The target is the DDT domain of chicken bromodomain adjacent to zinc finger domain protein 2B: GSTFSDCLMIVQFLRNFGKVLGFDVNTDVPSLSTLQEGLLNIGDSRGEVQDLLVKLVTAAVCDPGL

The starting design is a 79-residue minibinder: SNPYEPSPAEKKRMKREAKAFLKARKKAKTKKESKRAIKMAKRIVDKRMAVPIAPTPDGYGLLFLFMFTDRLINLVMAS

The site is largely helical and hydrophobic. Binder helix 3 covers target I10, F13, L21, L53, L56 and A60, while helices 1 and 2 add nonpolar contacts and salt bridges to target D51 and D63. All structures and effects described here are computed, and none is measured. Each mutant is compared with the parent sequence, meaning the best design up to that point.

F66I + F68L leaves predicted affinity about unchanged. Binder I66 still meets target A60, and binder L68 still covers target M9, I10 and F13. Neither contact seems to require an aromatic ring, and the parent sequence is retained.

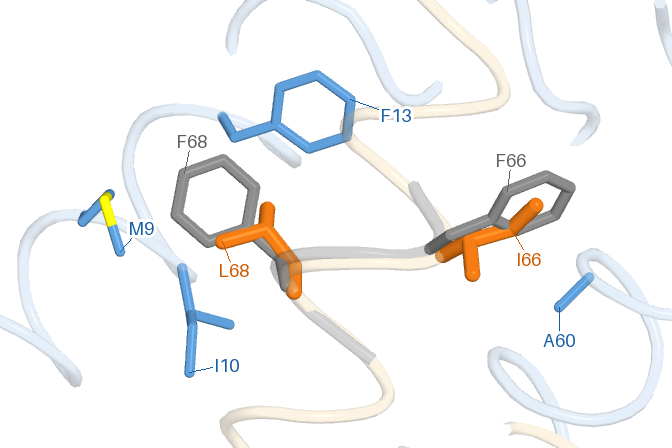
F66I + F68L, with old side chains in gray, new ones in orange, and target M9, I10, F13 and A60 in blue. Only one of the repeated predictions is pictured each time, with dashes for its possible hydrogen bonds; the discussion ignores those that don't recur across predictions.

With V45Y, in helix 2, the result is a far looser predicted binder than the parent sequence. The valine only grazes target V57, and the tyrosine only grazes target A60, while binder L22 and I73 lose their packing against target V54 and L53. The larger ring may disturb the seating of the helices while offering little in return.

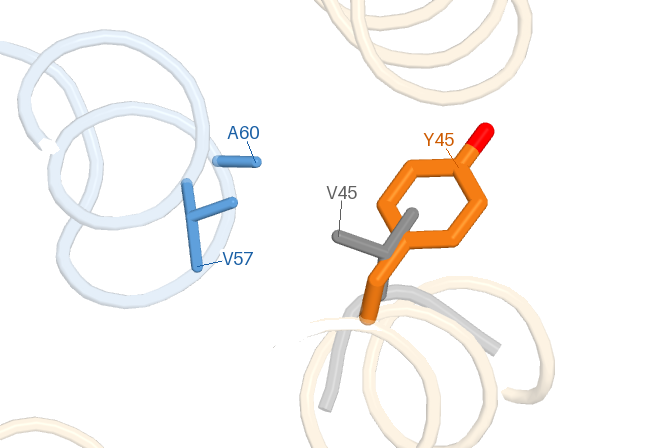
V45Y beside target V57 and A60.

The binder with R48L + F68A should bind about as avidly as the parent sequence. Binder position 48 trades a salt bridge to target D63 and a hydrogen bond to the target A60 backbone for nonpolar contact with target A60 and P64. Binder A68 keeps target M9 and F13 but no longer reaches I10. These gains and losses may offset one another.

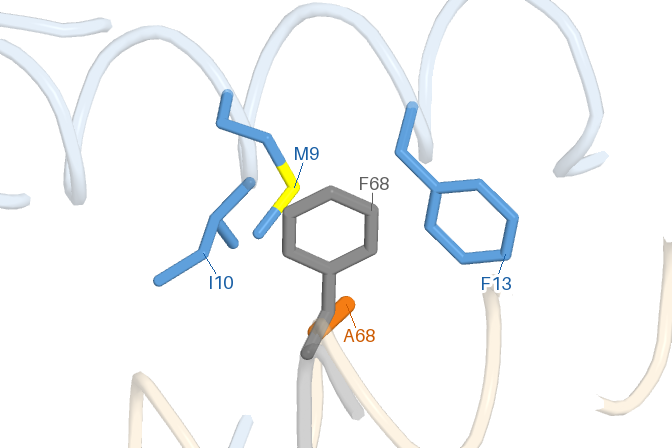
F68A beside target M9, I10 and F13.

The sequence containing L65K is predicted to bind far more loosely. In helix 3, the leucine lies against target L21, A59 and A60. The lysine loses A59, the binder shifts on the target, and binder F21 and L22 come away from target V54. The likely cause is the cost of placing a charged group in a hydrophobic patch.

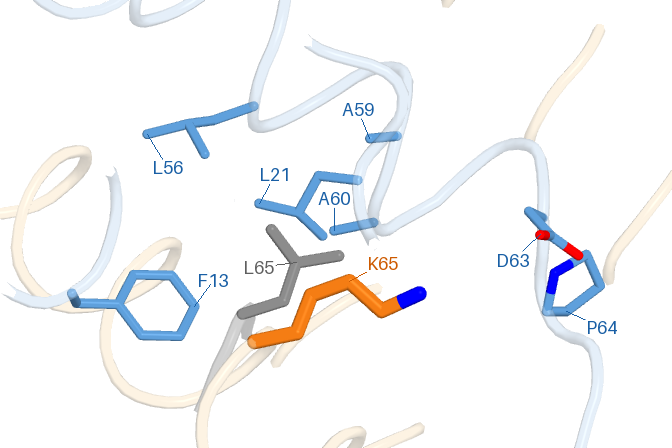
L65K among target F13, L21, L56, A59, A60, D63 and P64.

P6H + F21M has little effect on computed affinity. Binder position 6 lies in a loop and makes no lasting target contact as either residue. In helix 1, methionine covers target V54 and V57 as the phenylalanine does, which suggests that a flexible nonpolar side chain can serve here.

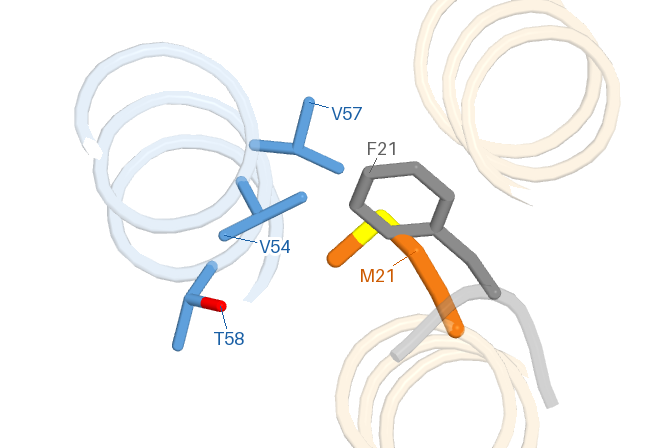
F21M beside target V54, V57 and T58.

When F68A is evaluated alone, the modelled binder is about as tight as the parent sequence. The alanine retains target F13 but gives up target M9 and I10. Although the ring spans a broad surface, it apparently contributes little overall.

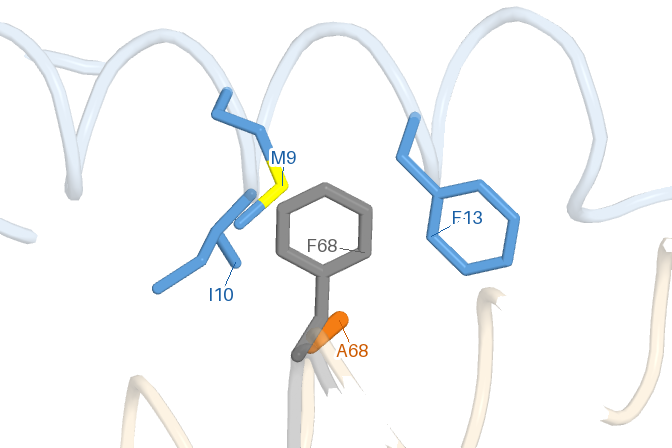
F68A alone, near target M9, I10 and F13.

The D58N mutant should bind slightly more avidly, and it becomes the parent sequence. The aspartate in helix 3 has no stable partner on the target, whereas the asparagine rests against target L66. A neutral amide is plausibly easier than a carboxylate to place beside a leucine.

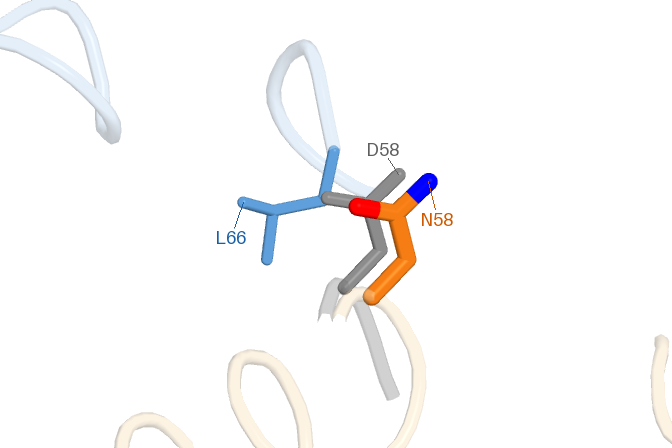
D58N beside target L66.

The sequence containing I44W is expected to bind more loosely. This helix 2 residue extends its reach from target V57 to A60 and V61 as well, but binder R48 loses both its hydrogen bond to the target A60 backbone and its salt bridge to target D63. The bulky indole may gain its contacts by displacing that neighbour.

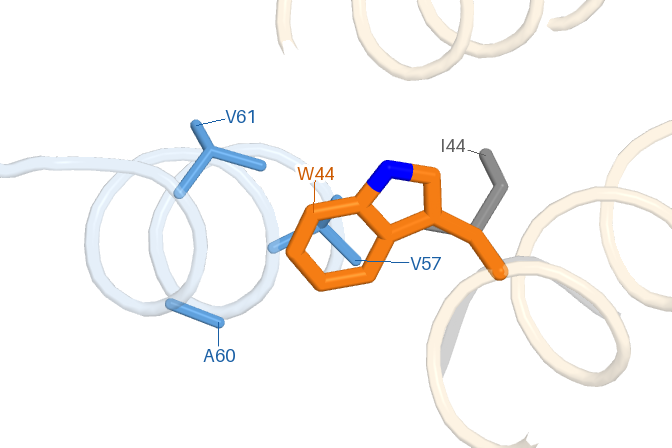
I44W beside target V57, A60 and V61.

T69V lowers predicted affinity sharply. The threonine in helix 3 touches target L56 and V57, while the valine keeps only L56, and binder R48 again loses its hydrogen bond to target A60. Because valine and threonine are so close in size, the hydroxyl may matter to the local geometry, but the contacts do not account for so large a loss.

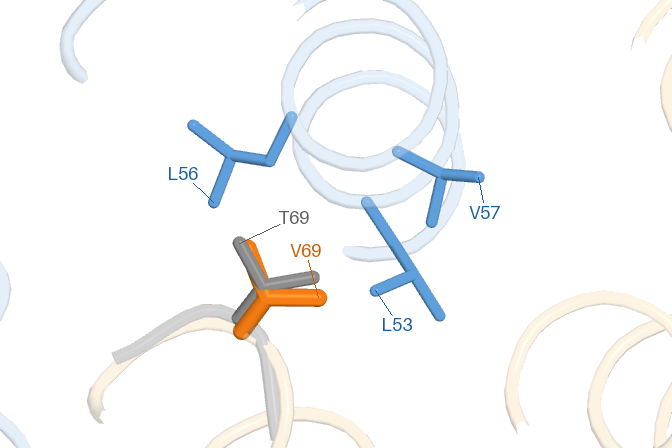
T69V beside target L53, L56 and V57.

With K15F, in helix 1, the binder is predicted to be about as tight as the parent sequence. The lysine lies against target C62, whereas the phenylalanine merely brushes target V61. The ring seems to find no surface against which to bury itself.

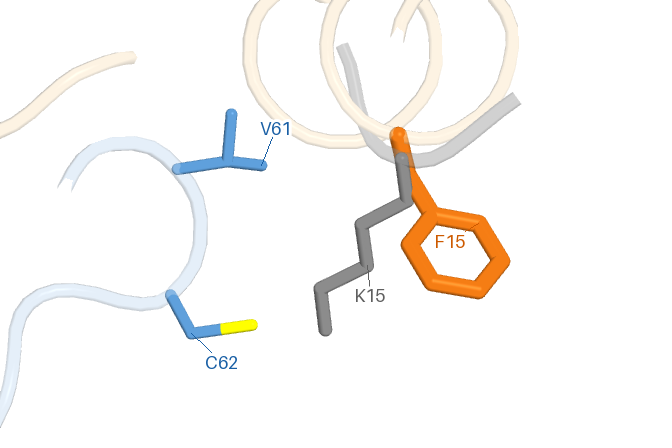
K15F near target V61 and C62.

The binder with L65M should bind about as avidly as the parent sequence. Methionine keeps the leucine's contacts with target L21, A59, A60 and P64 and adds target F13. Taken with L65K, this suggests that the position needs nonpolar character but allows some freedom of shape.

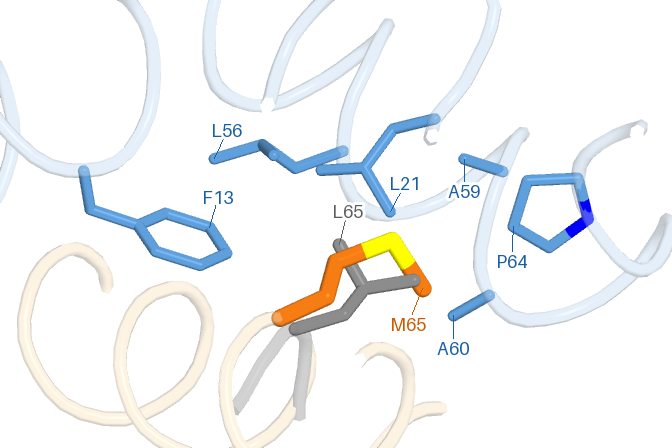
L65M among target F13, L21, L56, A59, A60 and P64.

The sequence containing R25L is predicted to bind more tightly and is carried forward as the parent sequence. The helix 1 arginine contacts target Q50 and V54 and forms a salt bridge with target D51, whereas the leucine keeps only Q50. No new contact explains the gain. One possibility is that this salt bridge does not repay the cost of ordering and partly desolvating an arginine.

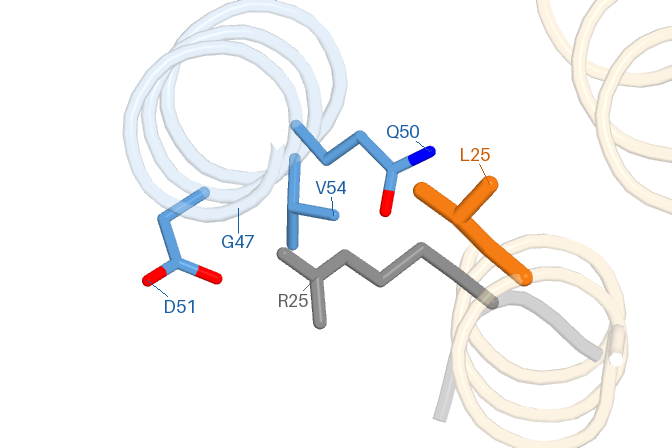
R25L near target G47, Q50, D51 and V54.

L62F keeps modelled affinity roughly level. In helix 3, the leucine touches target P64, and the ring also reaches target L21, D63 and G65. However, binder L65 loses target L21 and A60, so the mutation may simply redistribute the packing.

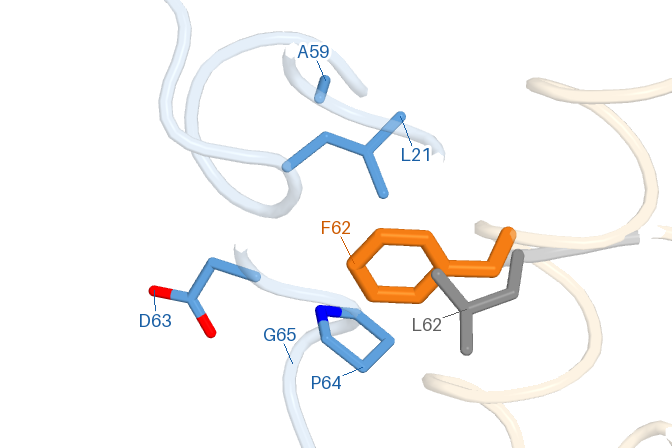
L62F among target L21, A59, D63, P64 and G65.

Evaluated on the parent sequence that now carries D58N + R25L, F68A gives a binder of about the same predicted tightness. Once more the alanine keeps target F13 and loses target M9 and I10, so the ring appears dispensable in this background too.

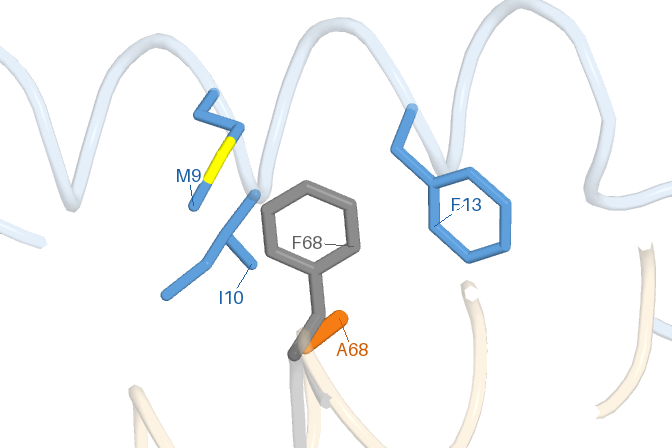
F68A with target M9, I10 and F13.

The binder with L25Y + T69M should bind far less avidly than the parent sequence. Binder Y25 adds target L53 and V54 to its contact with Q50, and binder M69 adds target A60 to L56 and V57. Meanwhile, binder K15, L62 and L65 lose target C62, P64 and A59, respectively. The added bulk may unsettle nearby packing. T69V suggests that position 69 is sensitive, but the loss here cannot be assigned to either mutation alone.

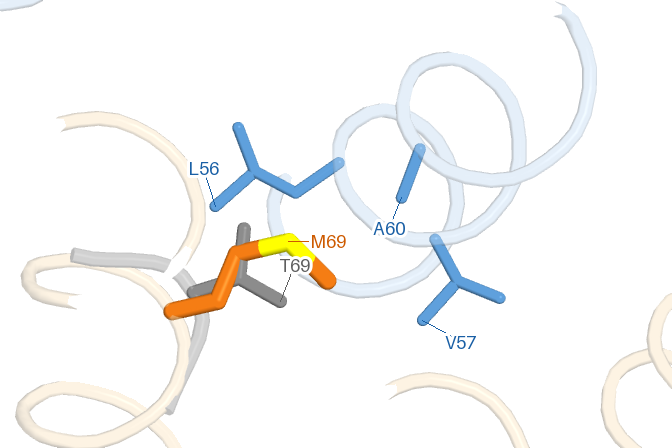
T69M beside target L56, V57 and A60.

The sequence containing S34R + G61I is predicted to bind more tightly and becomes the parent sequence. In helix 3, the glycine scarcely reaches target F13, whereas the isoleucine nestles against target F17, L21 and L66. In helix 2, the serine only skims target R46 and Q50, while the arginine lies against R46 despite their like charges. Filling the hydrophobic space is a plausible source of the gain, although neither mutation is tested separately.

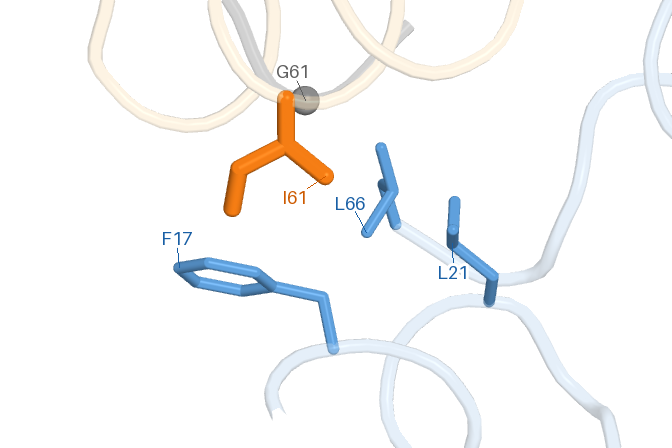
G61I among target F17, L21 and L66.

The best design overall carries R25L + S34R + D58N + G61I, has a confidently modelled interface, and is predicted to bind far better than the starting design: SNPYEPSPAEKKRMKREAKAFLKALKKAKTKKERKRAIKMAKRIVDKRMAVPIAPTPNGYILLFLFMFTDRLINLVMAS

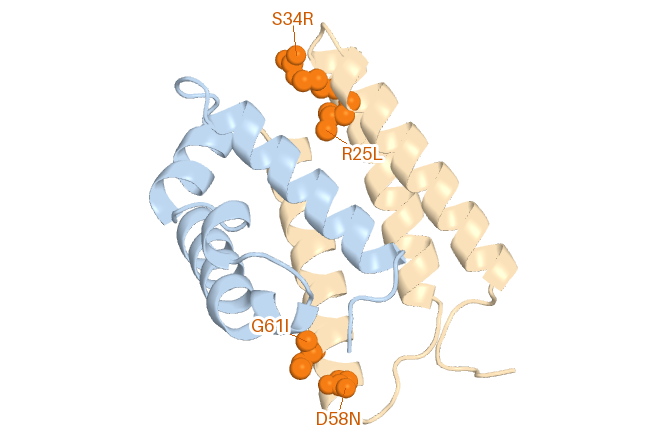
The final complex, with the target in pale blue, the binder in pale orange, and side chains that differ from the start as orange spheres.

Against this target, the predictions favor a largely hydrophobic face on binder helix 3. Position 65 suits leucine or methionine against target L21 and A59, threonine is the preferred residue of those tried at 69 against target L56 and V57, and neutral asparagine is slightly better than aspartate at 58. Isoleucine at 61, facing target F17, L21 and L66, is favored in combination with arginine at 34. Binder L72 and I73 complete this face around target L53, though neither is varied. On the flanking helices, the predictions favor leucine over arginine at 25 and the compact side chains of binder I44 and V45. Aromatic rings appear optional at binder positions 21, 62, 66 and 68. The changes to avoid are lysine at 65, large aromatics at 44 or 45, valine at 69, and the pair L25Y + T69M.